# Reshaping a minibinder against a Photorhabdus TrfB-domain protein

A helical tyrosine, offering both a ring to pack against and a hydroxyl for hydrogen bonding, lies at the heart of this site on the TrfB transcriptional repressor protein domain-containing protein from Photorhabdus. All structures here are model-generated, and all binding effects are predicted from them rather than measured.

Target sequence, possibly a single domain: MVTIKRVSQAEWDSVYQALKGCTVTTLEIAYAVLVEGRKAVHVSNERNVTRQNIYAAVKRVTNILEEQNVDGLEAVNVLLPPDLAEKVREMAKPYMKEKKE

Starting 89-residue minibinder: NHRPLTEEEEEELIESLYLGDFDMFAALVKAGAMSRAEAARNMTDHSRIVEAGDREGLIRFLRRIIARYGAKSPRATAIGELQIALLRQ

Here is the predicted structure of the unmutated complex.
């Protein structure tokens, strides 16, 4: 299950220069969700924006953060049928550190 | 099996549906299988289905996307199949 990884205020401040390409509105929405931990439905109601727009803003900022810090990876623990587990491993390959065998 | 989702569980499900589909569309655009404009239209259609709560409609939508565009992006196919699996739990 894909979930949002929250961002500390310190992390946000450290990458802010990379975020300057985003609109103010994008950054305000992403900050509310990622740093303040607010739920998308509440942000949607307060700012009169769709959940689609909120998750688009969050994804844009999250992609920039991933470009800045590979160590922001998170382990996922799910049970999947074997063919789906193989597809998930393909998605994960660029981020895996393989051992010699 | 018929336990109602808590408000928090429902929000997490909706979040996963949006984020996973955005990852799928981004992979299709990156692979050249779908233009940005086409992806935006598909994301709008996706949003309408998600907001309507139509799980079967969303499964059909994702299968159509995979069938039409998935050959050009193994990553997008993998994401779409994972999203379908989540919906069928």
């Amino acid at each position: 299950m894909v979930t949002i990884k929250r961002v500390s205020q310190a992390e946000w401040d450290s990458v802010y220069q990379a975020l300057k390409g985003c609109t103010v509105t994008t950054l305000e929405i992403a900050y509310a969700v990622l740093v303040e931990g607010r739920k998308a439905v509440h942000v949607s109601n307060e700012r009169n924006v769709t959940r689609q727009n909120i998750y688009a803003a969050v994804k844009r900022v999250t992609n920039i953060l991933e470009e800045q810090n590979v160590d922001g990876l998170e382990a996922v623990n799910v049970l999947l049928p074997p063919d789906l587990a193989e597809k998930v491993r393909e998605m994960a390959k660029p981020y895996m550190k393989e051992k010699k065998e | 099996n018929h336990r109602p989702l808590t408000e928090e569980e429902e929000e997490e499900l909706i979040e996963s549906l949006y984020l996973g589909d955005f990852d799928m569309f981004a992979a299709l655009v990156k692979a050249g299988a779908m233009s940005r404009a086409e992806a935006a239209r598909n994301m709008t259609d996706h949003s309408r289905i998600v907001e309507a709560g139509d799980r079967e409609g969303l499964i059909r939508f994702l299968r159509r996307i995979i069938a039409r565009y998935g050959a050009k992006s193994p990553r997008a196919t993998a994401i779409g199949e994972l999203q379908i699996a989540l919906l069928r739990q």

That tyrosine is the target's Y55. Its helical neighbours include R51, Q52, A56 and K59, while M1 through I4 form an N-terminal loop. The binder meets them mainly through helix 1, with help from helix 2. Each round mutates the template, meaning the best design so far.

## Round 1: E15R+E81F

Binder E15, in helix 1, rests against target I4 and Y55 and hydrogen-bonds to the I4 backbone. Binder E81, in helix 4, has no consistent target contact. Predicted binding is sharply reduced, and no reliable pose emerges. A long, positive arginine may suit position 15 poorly, although E81F could contribute.

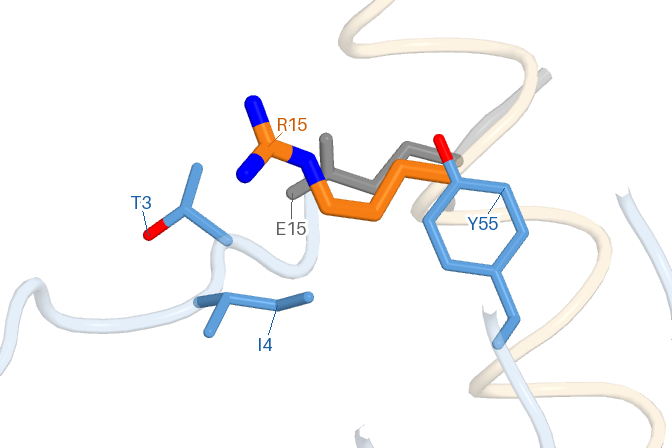
E15R beside target T3, I4 and Y55, with the old side chain gray, the new one orange and target residues blue. The close-ups each come from a single predicted structure, whose polar contacts are dashed; the discussion ignores those that don't recur across predictions.

## Round 2: F22Y+E51P

Binder F22, in helix 1, lies against target Q52, Y55 and A56, and E51 in binder helix 2 forms a salt bridge with target R51. The pair is predicted to impair binding. The new pose is uncertain, but proline removes the charge and may distort the helix.

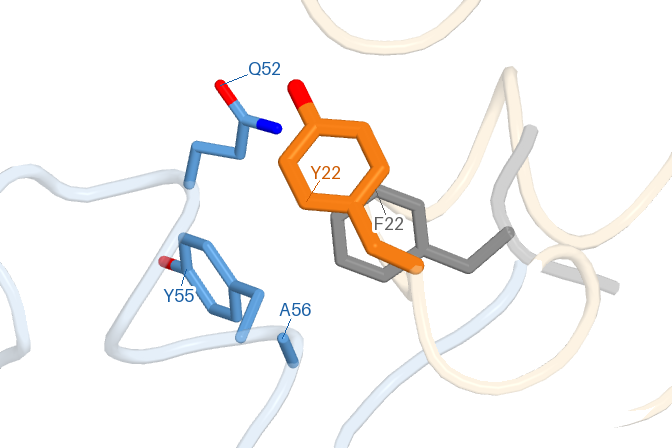
F22Y laid onto the template's pose, with target Q52, Y55 and A56.

## Round 3: E15R+A78V

Arginine again replaces the glutamate touching target I4 and Y55, now alongside a mutation outside the interface in binder helix 4. By the model, this variant is far less likely to bind. It cannot be placed confidently, and the repeated result suggests E15R is the shared cause.

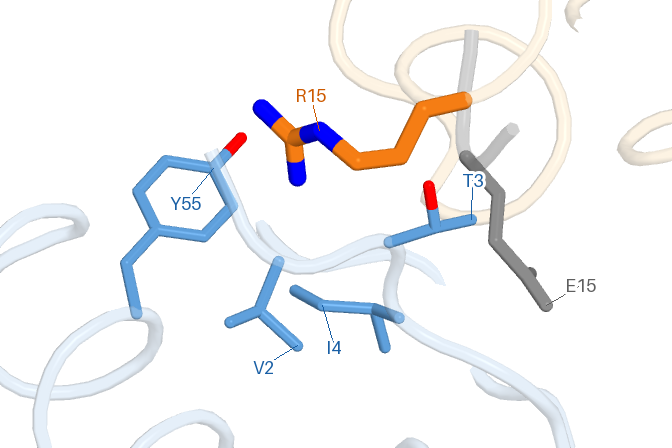
E15R with target V2, T3, I4 and Y55.

## Round 4: E11Y+R75F

Binder E11, in helix 1, touches target V41 and pairs with target R51, whereas R75 in binder helix 4 makes no lasting contact. These mutations are predicted to destabilize the complex greatly. Trading charges for aromatic rings may be costly, but without a dependable pose the cause stays open.

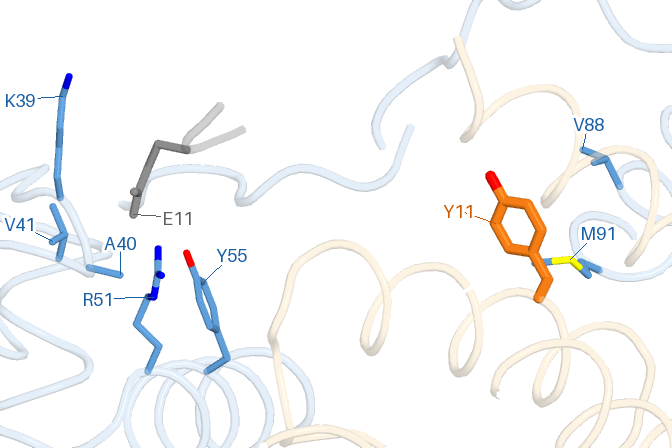
E11Y overlaid on the template's pose, with target residues including K39, V41 and R51.

## Round 5: M43Q

Binder M43, in helix 2, only grazes target Q52. The glutamine variant is predicted to bind more weakly. Its placement is uncertain, and so faint a contact does not explain the loss.

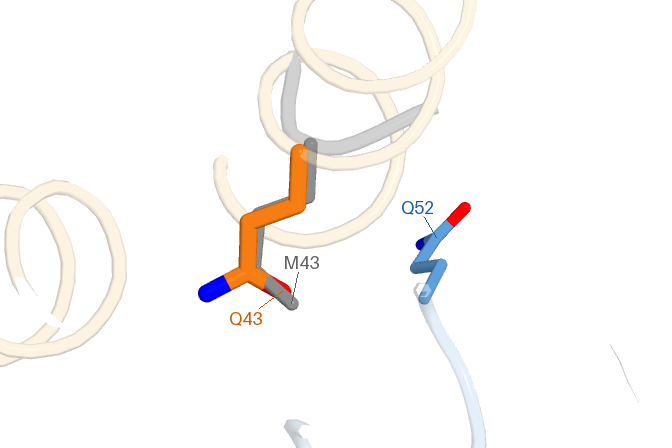
M43Q superimposed on the template's pose, beside target Q52.

## Round 6: E12M+S47N

In the binder, E12 of helix 1 has no regular target partner, while S47 of helix 2 sits against target Q52. Predicted binding falls steeply, with no clear pose. Asparagine may be too large where serine fits, though its effect is not isolated.

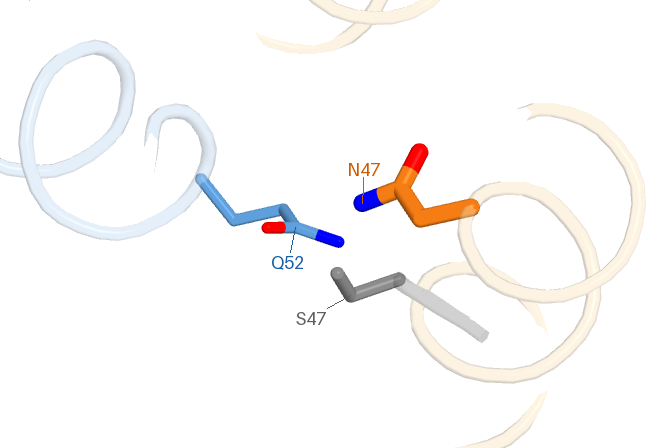
S47N next to target Q52.

## Round 7: I14Y+E15G

Binder I14 leans on target R51, and its helix 1 neighbour E15 engages target I4 and Y55. The model makes this variant less likely to bind. Its contacts are unresolved, but glycine may loosen the helix and tyrosine may crowd the interface.

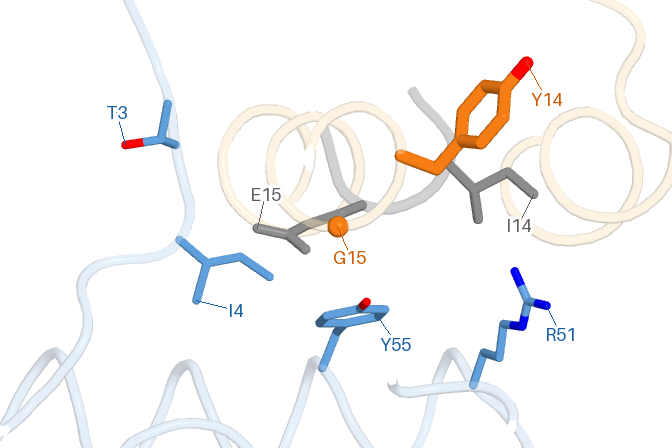
I14Y+E15G with target T3, I4, R51 and Y55.

## Round 8: L19H+F22I

Binder L19, in helix 1, nestles among target V2, T3, I4 and Y55, while binder F22 covers target Q52, Y55 and A56. The combination is predicted to impair binding severely, leaving no trustworthy pose. A polar histidine and the loss of the phenyl ring plausibly disrupt a hydrophobic patch. The starting design is still the template.

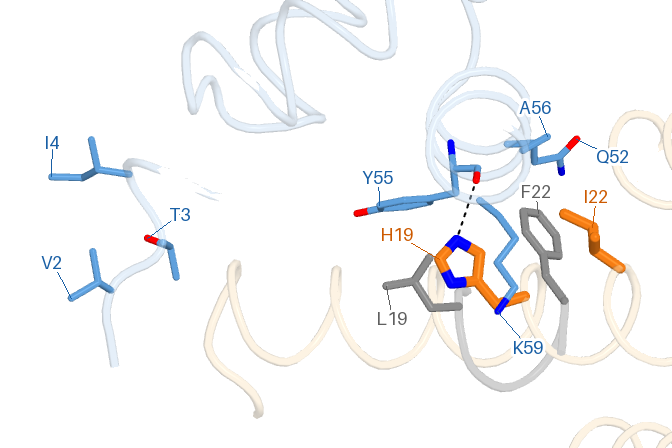
L19H+F22I with target residues including V2, I4, Y55 and A56.

## Round 9: E12K

This mutation reverses the charge of binder E12, which has no steady hold on the target. Predicted binding is improved, and the variant becomes the template. K12 merely brushes target M1, and binder E11 loses its contacts with target V41 and R51, so the contacts do not explain the gain.

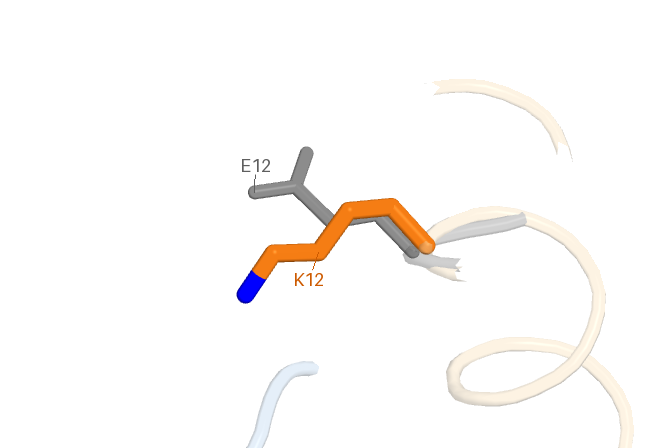
E12K, with no target residue near enough to draw.

## Round 10: Y18A+D23E

In binder helix 1, Y18 spans target R51, Q52 and Y55, and D23 forms a salt bridge with target K59. Much weaker binding is predicted, and the model settles on no pose. Alanine probably leaves a gap, while the longer acid may misalign the charge pair.

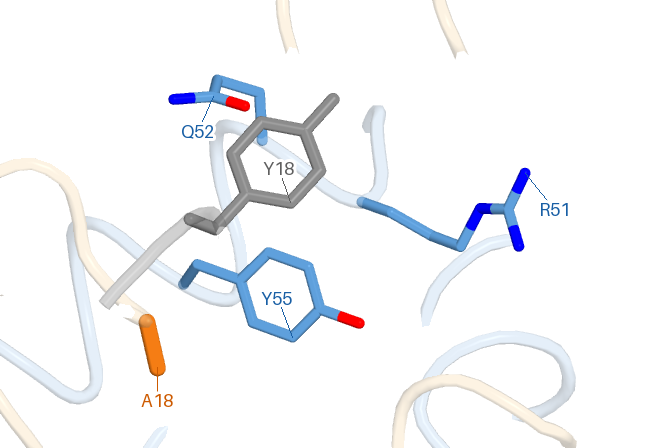
Y18A with target R51, Q52 and Y55.

## Round 11: E11I+F22W

In this template, binder E11 touches target K39, and binder F22 meets target Y55, A56 and K59. Predicted binding is greatly reduced. No convincing pose remains; tryptophan may be too bulky, or the lost acid may matter.

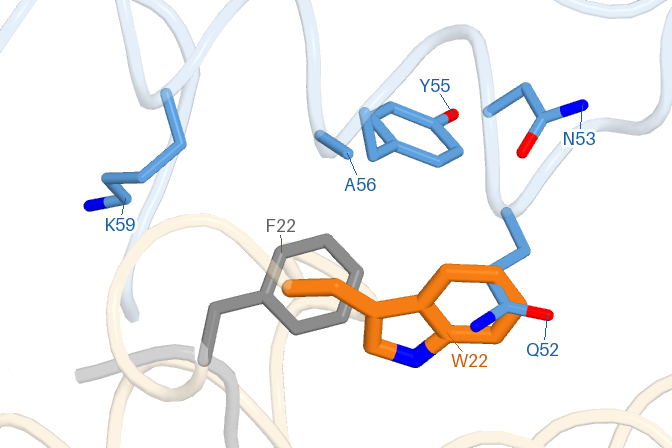
F22W laid onto the template's pose, with target residues including Y55, A56 and K59.

## Round 12: S16F

Binder S16, in helix 1, contacts target M1 and hydrogen-bonds to the backbone of target V2. This mutation alone is predicted to destabilize the complex strongly. F16 still touches M1 but lacks the hydrogen bond. Its ring is probably too large to sit comfortably against the target's loop.

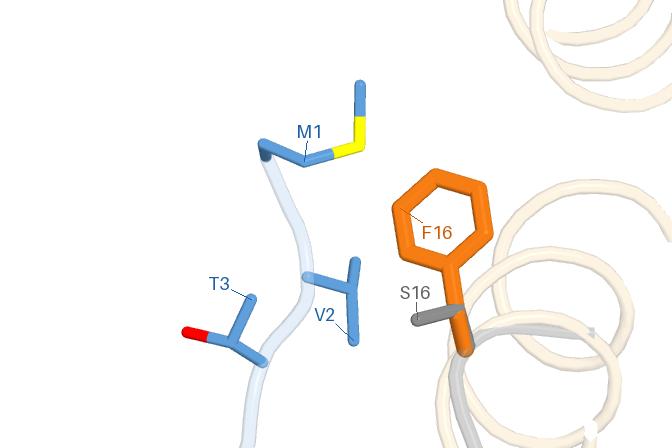
S16F with target M1, V2 and T3.

## Round 13: M24F+T44N

Binder M24, in helix 1, has no persistent target contact, and T44 in binder helix 2 just reaches target Q52. The variant is predicted to bind more tightly, so both mutations join the template. The new side chains engage the target no more than the old ones did. Elsewhere, binder E15 gains contact with target T3, binder L86 meets target M1, and binder M43 makes a backbone hydrogen bond to target Q52. A small repositioning may be responsible.

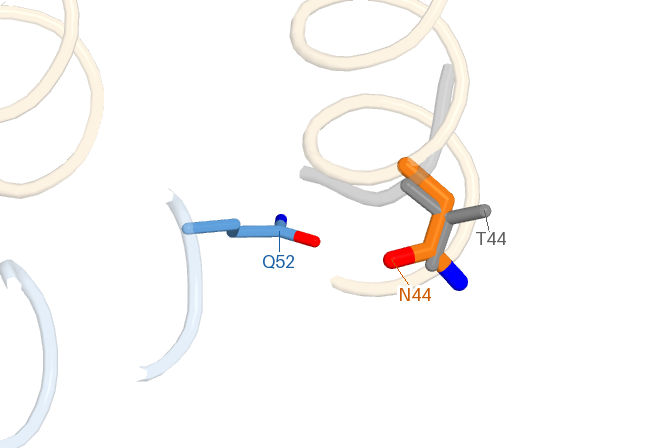
T44N beside target Q52.

## Round 14: E11W+F22M

Binder E11 now forms a salt bridge with target K39, while binder F22 still rests on target Y55, A56 and K59. Binding becomes far less likely, by the model, and the pose is uncertain. Tryptophan cannot keep the charge pair, and flexible methionine may replace a flat ring poorly.

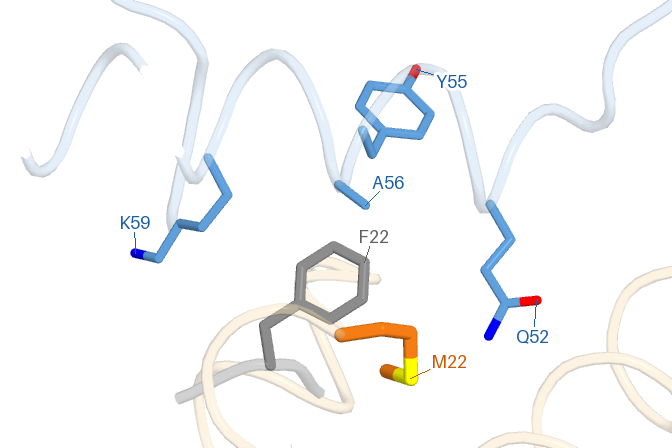
F22M overlaid on the template's pose, with target Q52, Y55, A56 and K59.

## Round 15: E15D+L82E

Binder E15 touches target T3, I4 and Y55 and bonds to the I4 backbone; L82 in binder helix 4 lacks a stable target contact. The pair is predicted to stabilize the complex and is carried forward. D15 stays against I4 and Y55 but now hydrogen-bonds to Y55. Binder E11 gains packing against target K39, while binder S16 leaves target M1 and binder L19 leaves target T3 and K59. The shorter acid may fit the tyrosine better, though L82E could share the credit.

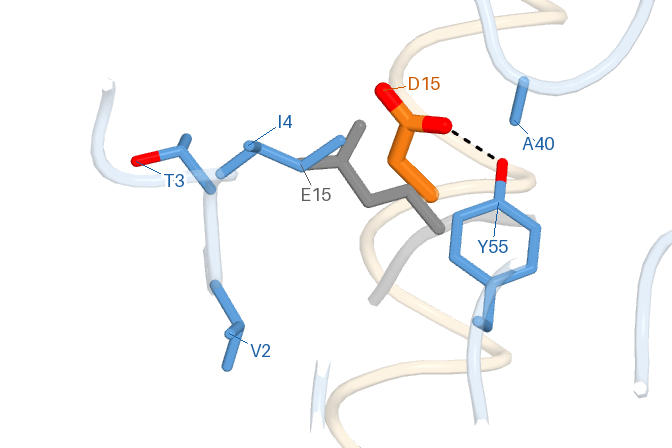
E15D with target V2, T3, I4, A40 and Y55.

## Round 16: S16G+F22Y

Binder S16 bonds to the target's V2 backbone, and binder F22 lies on target Y55, A56 and K59. A large drop in binding is predicted. Y22 keeps the same partners, but G16 only skims target M1 and V2. Binder L19 regains target T3, and binder M43 loses its bond to target Q52. Glycine's flexibility or the added hydroxyl could be to blame.

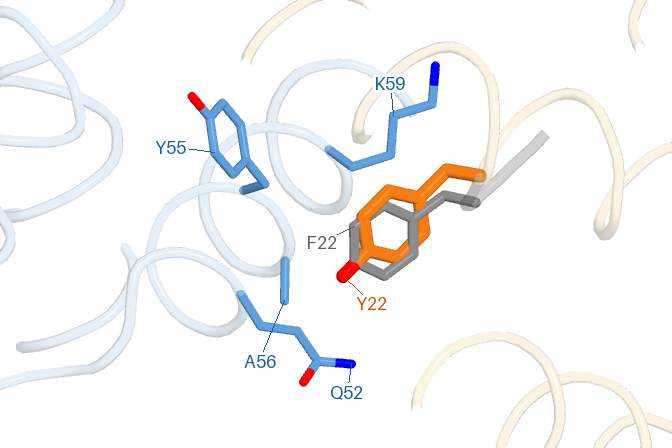
F22Y with target Q52, Y55, A56 and K59.

## Round 17: S16A+G20L

Alanine replaces the serine bonded to target V2, and leucine replaces G20 of binder helix 1, which has no regular target contact. Together they are predicted to improve binding, and both are kept. A16 packs against target M1 and L20 against target V2. Binder L19 gains target T3 but leaves Y55, and binder E11 stops packing against target K39. Nonpolar contact and a steadier helix may outweigh the lost hydrogen bond, though neither mutation is tested alone.

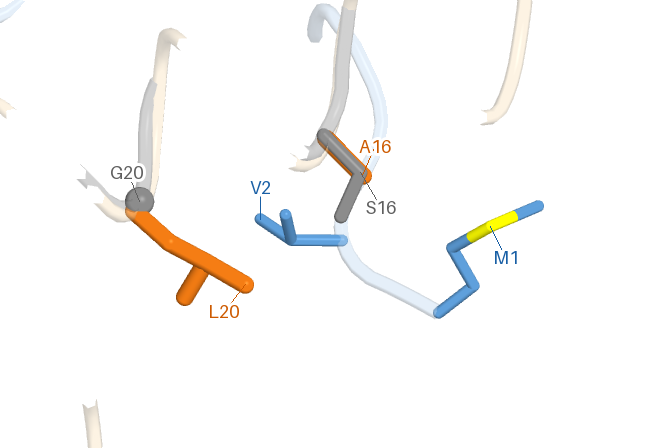
S16A+G20L beside target M1 and V2.

## What this target wants from a binder

The best design carries E12K+E15D+S16A+G20L+M24F+T44N+L82E. It has a confidently modelled interface and is predicted to bind far more tightly than the start.

Final sequence: NHRPLTEEEEEKLIDALYLLDFDFFAALVKAGAMSRAEAARNMNDHSRIVEAGDREGLIRFLRRIIARYGAKSPRATAIGEEQIALLRQ

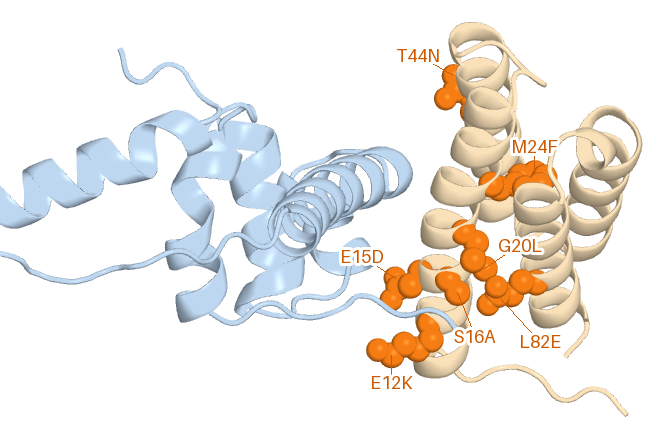
The whole final complex, with the target pale blue, the binder pale orange and side chains that differ from the start as orange spheres.

The predictions favor a binder helix that surrounds target Y55 with hydrophobic I14, a short acid at 15, and aromatic Y18 and F22. Against the target's N-terminal loop, they favor a small alanine at 16 and leucines at 19 and 20, supported by L86 from helix 4. Binder acids D23 and E51 pair with target K59 and R51 respectively. Target Q52 takes hydrogen bonds from binder M43 and N44 and rests against the binder's small S47.

The clearest things to avoid in the binder are arginine at 15, a bulky ring at 16 and glutamine at 43. The predictions also disfavor glycine at 15 or 16, proline at 51 and every tested replacement of E11, Y18, L19 or F22, although each of those comes paired with another mutation.